Client: The site on my target, a Pvc16 N-terminal domain-containing protein, mixes two helical stretches with polar loops. How does a nanobody cover the exposed aromatic rings while also satisfying the charges and backbone groups around them?

Target: MIYQAVSFLAEQLNHYLKTTDGNSTLASNFTQLRNVAHLTDDEIKNLNNILVTLVNVSEEFTMKNNPNYVRQGDNINYQNAPMYLNLYVLFSSCINTSYEKSLIYLSQIVEFFQGKNTFTKQNSPTTKTGMGDFRLHLDIYSPTFEQANYLWSTLGGKQFPYVLYRVRLVEIQRENVTETRGIIKQVELREKLS

Starting nanobody: QVQLVESGGGLVQAGGSLRLSCAASGFTSRILLVYWYRQAPGKEREWVAAINLRSGNTEYADSVKGRFTISRDNAKNTVYLQMNSLKPEDTAVYYCYVYRGSEYWGQGTQVTVSA

Modelled complex:
């Protein structure tokens, strides 16, 4: 679930970057999962990559009076509540040989997720790491300078050009219809992620 | 209002060619990526090709690589899918898709490839 979601986003970003002007020769591993905290000084000298690091996970509690249900035509089917996770995903632009390129790539990351901030299996190109029955919603998370200092101190103290996204992972339940009732306005699972 | 309109579908024999069009209108901000998808009866919708409208660079699903070509005409605000060497397995409804603040799907155009 978590691995699949973070790996999927890295692959989607890499697809976008490869279609961007000047980038058609980027390697399949240009955007890769890596714990920035585990980089050695020797690795840093040779980096020419976008590194994707999961830096926090939290469960989102949804307190609602309404039952969860899915409309099928004129019927309502009740089912189990979906799981909500907040994944805090750090995108680090680690281009050791060119600070200018690192900033250009950073802008391209922001451009991509501003242009497409909702991902499903149905709306995304096929990747090696398939997207299960999840929906991902990305919002940029803008830390204060103090928060950024704490973050990068935890990651080993060497700050790269970066953006941080809050990724709301929603597990889509397809089974466990427990009750069917008459006509009601459909409540589509938009995941309350507005 | 925002619209995506596909055209160019039809019936063709195996080995033949078709060119699909996707006309986009009503978008207030610049479209970044246009995707082609297809859905065969009883199957899940699958990605076919993508084009970046800024750069013109493209990506393809492995199943169509070398046979299909996605292109653009910015003057007409239109994206094309040239489908060559068509196979019966290519039979599907073809959709263009844009994500820009919301999902936008075209109505689809039927492509049927007979043996």
């Amino acid at each position: 679930m978590i691995y699949q979601a973070v790996s999927f986003l890295a692959e989607q970003l890499n697809h976008y970057l490869k279609t961007t002007d000047g980038n058609s020769t980027l390697a399949s591993n240009f955007t890769q999962l890596r714990n920035v905290a585990h980089l050695t000084d020797d690795e840093i000298k040779n980096l020419n990559n976008i590194l994707v690091t999961l830096v926090n996970v939290s469960e989102e509690f949804t307190m609602k009076n309404n039952p969860n249900y899915v409309r099928q035509g004129d019927n309502i089917n009740y089912q189990n509540a979906p799981m909500y996770l907040n994944l805090y995903v750090l995108f680090s632009s680690c281009i050791n040989t060119s600070y200018e390129k690192s900033l250009i790539y950073l802008s391209q990351i922001v451009e991509f997720f501003q242009g497409k901030n909702t991902f499903t299996k149905q709306n995304s190109p096929t990747t090696k790491t398939g997207m299960g029955d999840f929906r991902l919603h990305l919002d940029i998370y803008s830390p204060t300078f103090e928060q950024a200092n704490y973050l990068w101190s935890t990651l080993g103290g060497k700050q790269f050009p970066y953006v941080l996204y809050r990724v709301r992972l929603v597990e889509i339940q397809r089974e466990n219809v427990t009750e069917t009732r008459g006509i009601i306005k459909q409540v589509e699972l938009r995941e309350k992620l507005s | 209002q925002v619209q995506l309109v596909e055209s160019g579908g039809g019936l063709v024999q195996a080995g033949g060619s078709l060119r699909l069009s996707c006309a986009a209108s009503g978008f207030t901000s610049r479209i970044l990526l246009v995707y082609w998808y297809r859905q065969a009866p009883g199957k899940e919708r699958e990605w076919v090709a993508a084009i970046n409208l800024r750069s013109g660079n493209t990506e393809y699903a492995d199943s169509v690589k070398g046979r299909f070509t996605i292109s653009r005409d910015n003057a007409k605000n239109t994206v094309y899918l040239q489908m060559n060497s068509l196979k019966p397995e290519d039979t599907a409804v073809y959709y263009c898709y844009v994500y820009r603040g919301s999902e936008y799907w075209g109505q689809g155009t039927q492509v049927t490839v007979s043996a």

Consultant: It needs nonpolar cover in some places and polar partners in others. All structures and outcomes here come from prediction, so real binding may differ. Numbering runs sequentially along each chain, with no antibody scheme.

In the starting model, the binder's Leu32 and Leu33 cover the target's Tyr16, while CDR2 lies along target residues 18 to 21. CDR3 and the framework meet the target loop running from Lys116 to Pro125. Each variant is compared with the parent, the best design so far.

Client: What does Tyr35Val + Thr58Ile do?

Consultant: The modelled interface deteriorates sharply, and no reliable pose emerges. In the parent, Tyr35 of CDR1 rests against the target's Pro125, while Thr58 of CDR2 only grazes the target's Thr19. Valine may be too short to replace the ring against proline, but the two replacements cannot be judged separately.

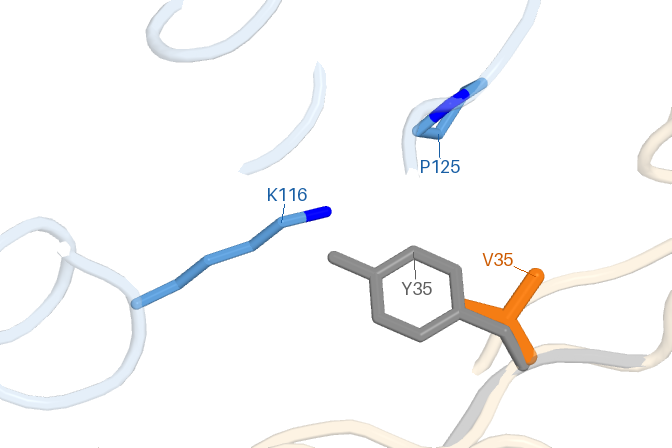
Tyr35Val overlaid on the parent's pose near target Lys116 and Pro125, with the old side chain gray, the new one orange and target residues blue. Each close-up shows one of several predicted models, with close polar atoms joined by dashes; the description keeps to bonds found in a majority of the models.

Client: And Arg54Tyr + Asn57Gln, both in CDR2?

Consultant: The calculation strongly disfavors them and cannot place the binder with confidence. Arg54 forms a salt bridge with the target's Glu111, and Asn57 hydrogen-bonds to the backbone of the target's Thr19 and Thr20. Tyrosine gives up the charge and glutamine lengthens the amide's reach, so either could contribute.

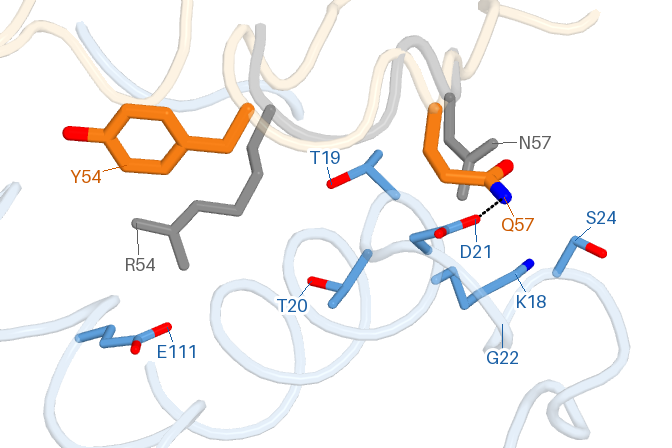
Arg54Tyr + Asn57Gln near target Thr19, Thr20 and Glu111.

Client: What about Leu32Pro + Arg100Phe?

Consultant: This variant is also heavily disfavored, leaving the pose uncertain. Leu32 lies against the target's Tyr16 and Glu111, whereas Arg100 in CDR3 has no stable partner. Proline could reduce that cover and distort CDR1, though phenylalanine may share the blame.

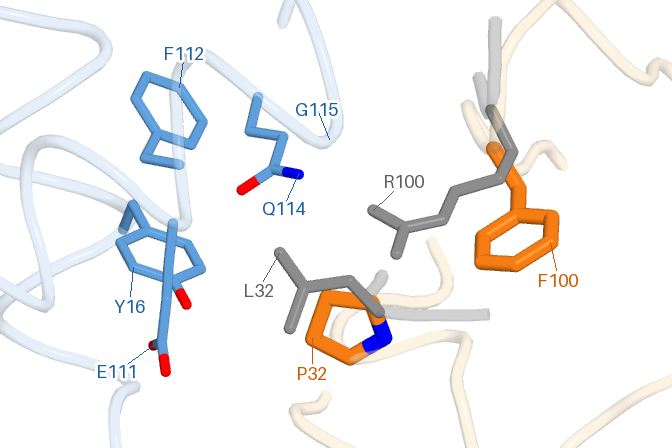
Leu32Pro + Arg100Phe near target Tyr16, Glu111 and Gly115.

Client: How does Asn57Gly fare?

Consultant: The modelled interface improves greatly, and this becomes the parent. Glycine loses asparagine's backbone hydrogen bonds and only brushes the target's Thr19. However, the binder's Asn52 gains a hydrogen bond to Thr19, its Glu59 settles against the target's Lys18, and its Arg100 meets the target's Gly115. Removing the side chain probably lets neighboring residues fit better.

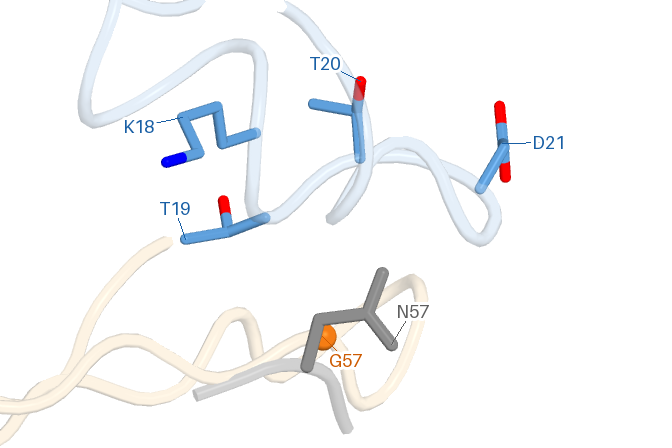
Asn57Gly beside target Lys18, Thr19, Thr20 and Asp21.

Client: What happens with Glu59Asp?

Consultant: It is strongly disfavored. Glu59 in CDR2 lies along the target's Lys18 and Thr19 and forms a salt bridge with the lysine. Aspartate instead touches and hydrogen-bonds to the target's His15. The charge is the same, so the extra methylene seems necessary to reach Lys18.

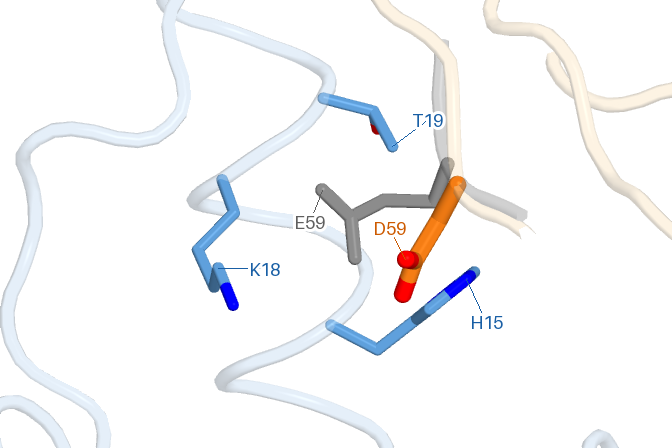
Glu59Asp with target His15, Lys18 and Thr19.

Client: And Leu32Asp + Thr58Ala?

Consultant: The modelled interface deteriorates. Leu32 covers the target's Tyr16, but aspartate hardly reaches that ring or the target's Glu111. Ala58 loses threonine's faint contact with the target's Thr19. A carboxylate plausibly suits this aromatic, acidic patch poorly, although the pair does not isolate that effect.

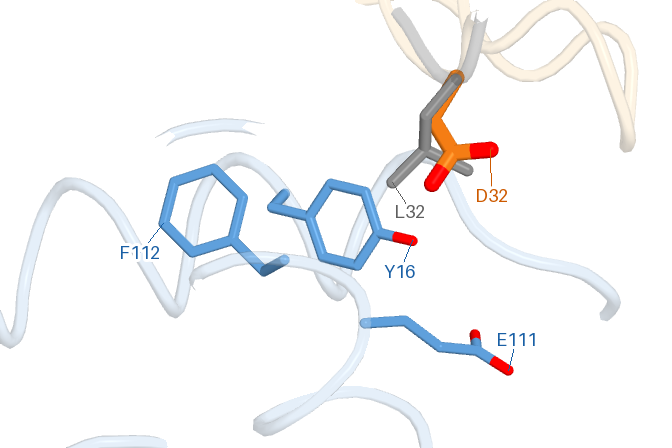
Leu32Asp near target Tyr16, Glu111 and Phe112.

Client: What comes of Tyr97Thr + Glu103Ser in CDR3?

Consultant: A large deterioration, with no dependable pose. Tyr97 both rests on and hydrogen-bonds to the target's Asn123, and Glu103 offers that residue another hydrogen bond. The new side chains remain polar but may be too short to reach it.

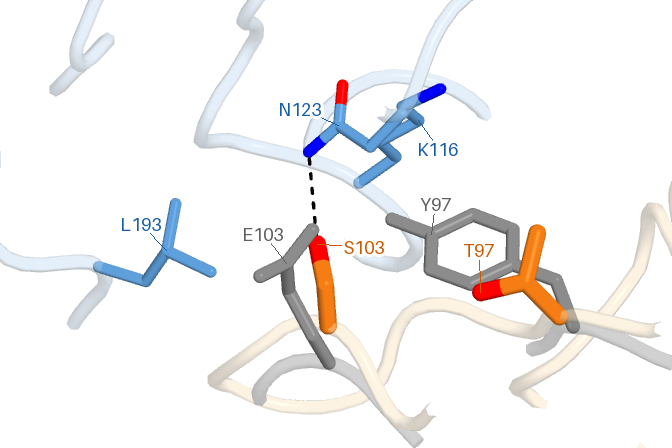
Tyr97Thr + Glu103Ser near target Lys116 and Asn123.

Client: Does Val34Met change anything?

Consultant: The calculation is essentially indifferent, so the parent stays. Neither side chain at this CDR1 position keeps a contact with the target. The binder's Arg100 leaves the target's Gly115 at no evident cost.

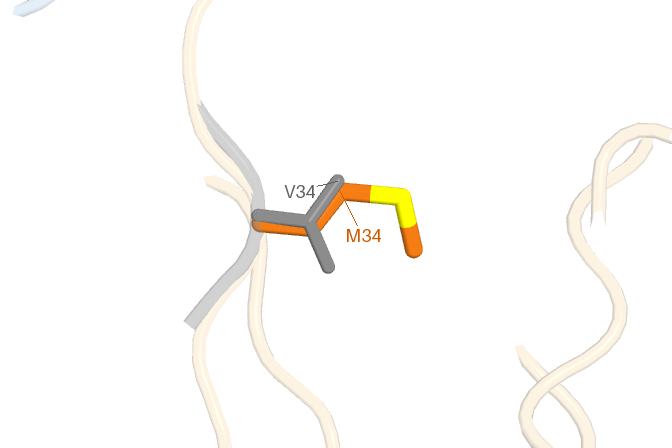
Val34Met, with no target residue close enough to be drawn.

Client: What about Tyr99Thr?

Consultant: The modelled interface comes out about level, and the parent is kept. Tyr99 in CDR3 lies against the target's Lys116 and Thr118 and hydrogen-bonds to its Asn117 and Thr118. With threonine the pose shifts: Lys116 contact remains, and the new side chain bonds to the backbone of the target's Gly115, as do the backbones of binder Arg100 and Gly101. These bonds seem to offset the losses, which include Tyr97's hydrogen bond to the target's Asn123.

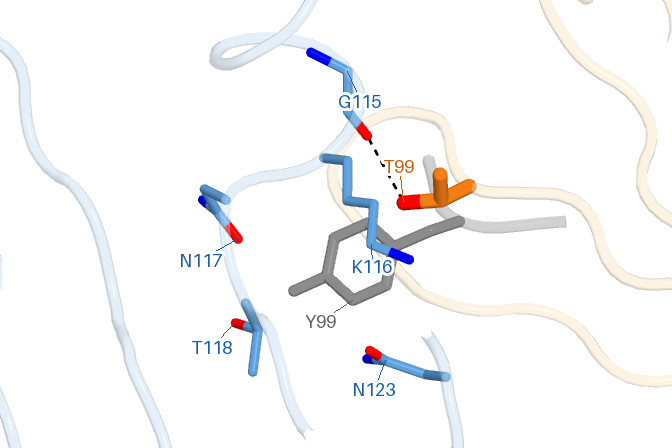
Tyr99Thr with target Gly115, Lys116, Asn117 and Thr118.

Client: And Tyr99Asp + Gly101Asn?

Consultant: The calculation disfavors this pair by a wide margin and finds no convincing pose. Tyr99's contacts with the target loop go, and a side chain appears where Gly101 skims the target's Gly115. Since threonine is tolerated at 99, losing the ring seems an insufficient explanation. The new charge or crowding at 101 might be responsible.

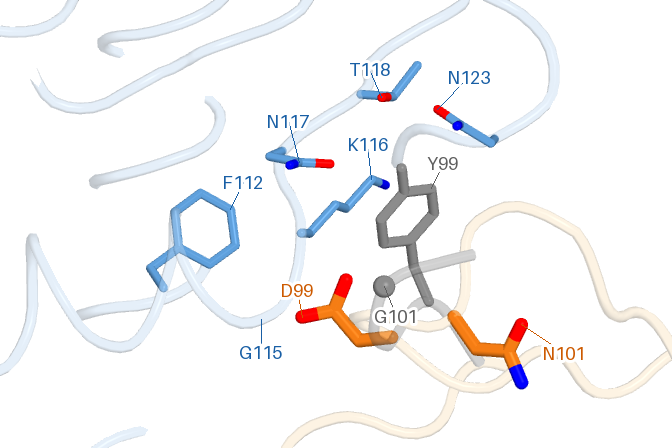
Tyr99Asp + Gly101Asn overlaid on the parent's pose near target Gly115, Lys116, Asn117 and Thr118.

Client: How does Val34Met + Thr58Ala do?

Consultant: It is favored and becomes the parent. Neither new residue holds a target contact, and both Thr58's light touch on the target's Thr19 and Arg100's contact with its Gly115 disappear, so contacts do not explain the gain. Val34Met alone is neutral, which points to Ala58, at least alongside methionine. It also makes Asp32 the likelier problem in the earlier pair.

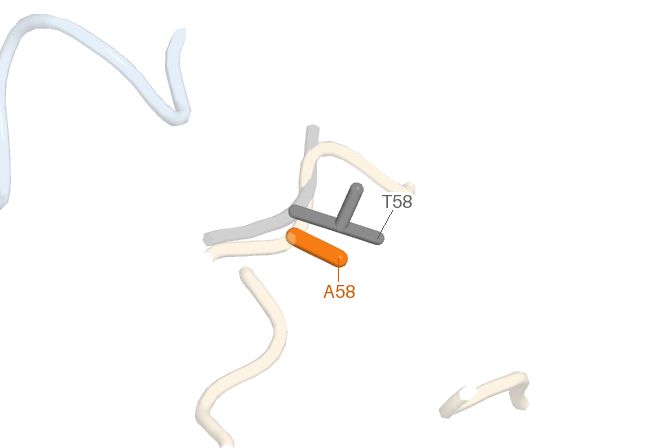
Thr58Ala, with no target residue near enough to appear.

Client: What does Arg54Lys do?

Consultant: The modelled interface is practically unchanged, and the parent keeps arginine. Both residues form the salt bridge with the target's Glu111, suggesting that positive charge matters more here than the group carrying it.

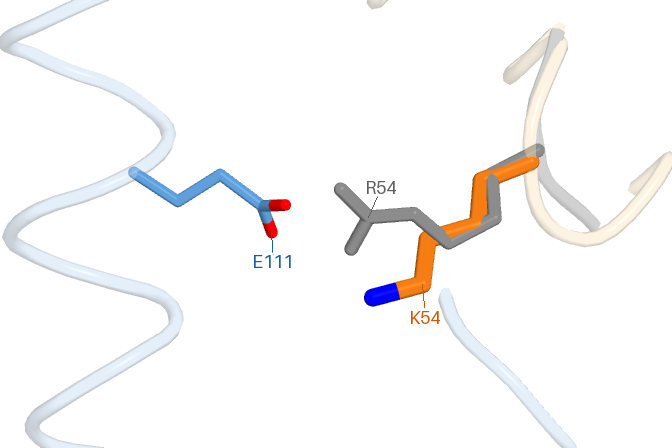
Arg54Lys with target Glu111.

Client: And Met34Val + Gly57Asn?

Consultant: These reversions are disfavored. Position 34 still has no target partner. Asparagine again leans on the target's Thr19 and bonds to the Thr20 backbone, while the binder's Trp47 loses contact with the target's Thr126. The result fits the earlier preference for glycine, though valine may contribute.

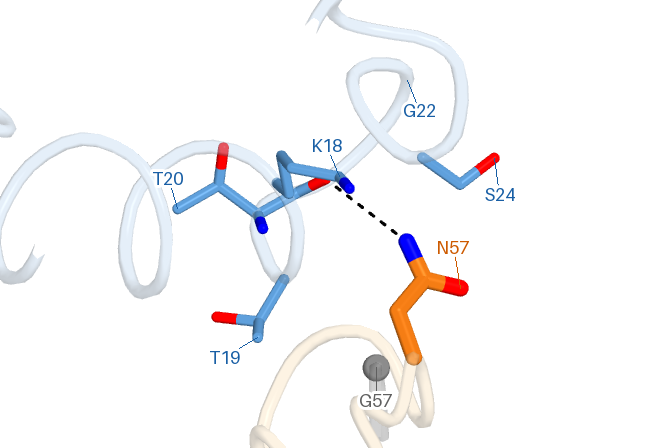
Gly57Asn beside target Lys18, Thr19 and Thr20.

Client: What about Arg100Asn + Glu103Asp?

Consultant: The modelled interface improves, and both are carried forward. In the parent, Arg100 only grazes the target's Gly115, and Glu103 scarcely meets its Asn123. Asn100 has no steady partner, but Asp103 hydrogen-bonds to Asn123. Elsewhere, the binder's Leu32 gains the target's Phe112, while framework Tyr37 and Trp47 lose packing against the target's Asn123 and Thr126, respectively. The shorter acid may be better placed, but neither replacement is tested alone.

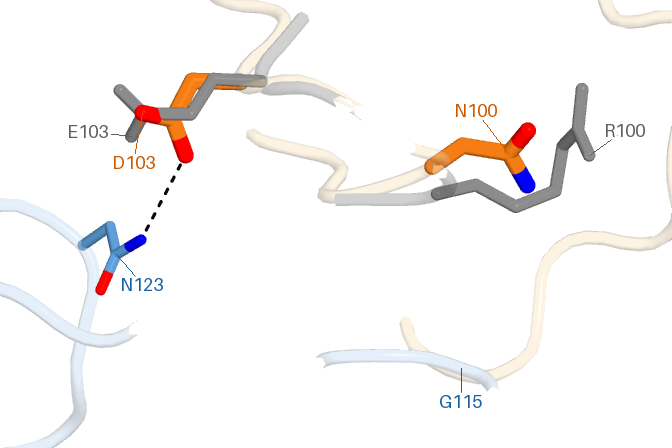
Arg100Asn + Glu103Asp near target Gly115 and Asn123.

Client: And Asp103Trp?

Consultant: The calculation strongly disfavors it and yields no trustworthy pose. The carboxylate that bonds to the target's Asn123 gives way to a bulky indole, which probably both removes that bond and crowds a polar spot.

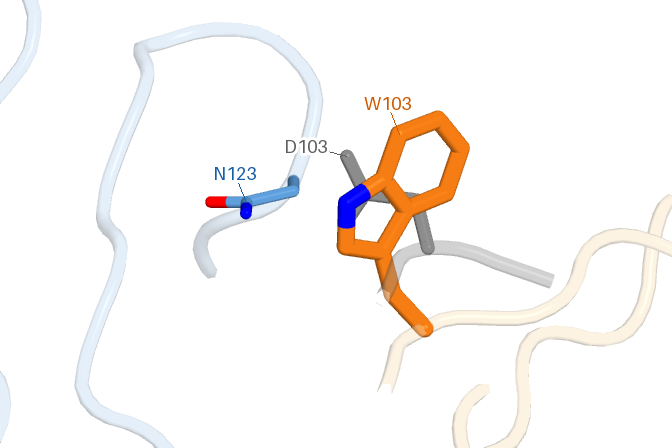
Asp103Trp overlaid on the parent's pose beside target Asn123.

Client: Which design is best overall?

Consultant: The one carrying Val34Met + Asn57Gly + Thr58Ala + Arg100Asn + Glu103Asp. Its interface is confidently predicted and strongly favored over the start.

Final nanobody: QVQLVESGGGLVQAGGSLRLSCAASGFTSRILLMYWYRQAPGKEREWVAAINLRSGGAEYADSVKGRFTISRDNAKNTVYLQMNSLKPEDTAVYYCYVYNGSDYWGQGTQVTVSA

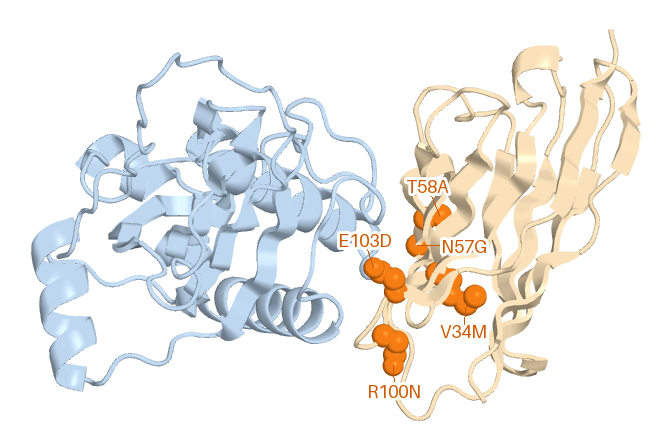
The final complex, with the target pale blue, the binder pale orange and side chains differing from the start as orange spheres.

Client: So what does this target want from a binder?

Consultant: The predictions favor leucine at binder position 32 over the target's Tyr16 and Phe112, a positive residue at 54 for its Glu111, and glutamate at 59, long enough for its Lys18. The target's Asn123 is well served by Tyr97 and Asp103. Glycine is preferred at 57 and apparently alanine at 58, while 99 accepts tyrosine or threonine.

Binder Tyr35 and Trp47 flank the target's Pro125, Tyr37 bonds to the backbone of that loop, and Glu44 pairs with the target's Lys121. These contacts persist, but none is tested singly.

The clearest things to avoid are a shorter acid at 59, a bulky ring at 103 and asparagine at 57. Evidence from paired replacements also warns against proline or aspartate at 32, losing the charge at 54, shrinking the tyrosines at 35 and 97, and combining Asp99 with Asn101.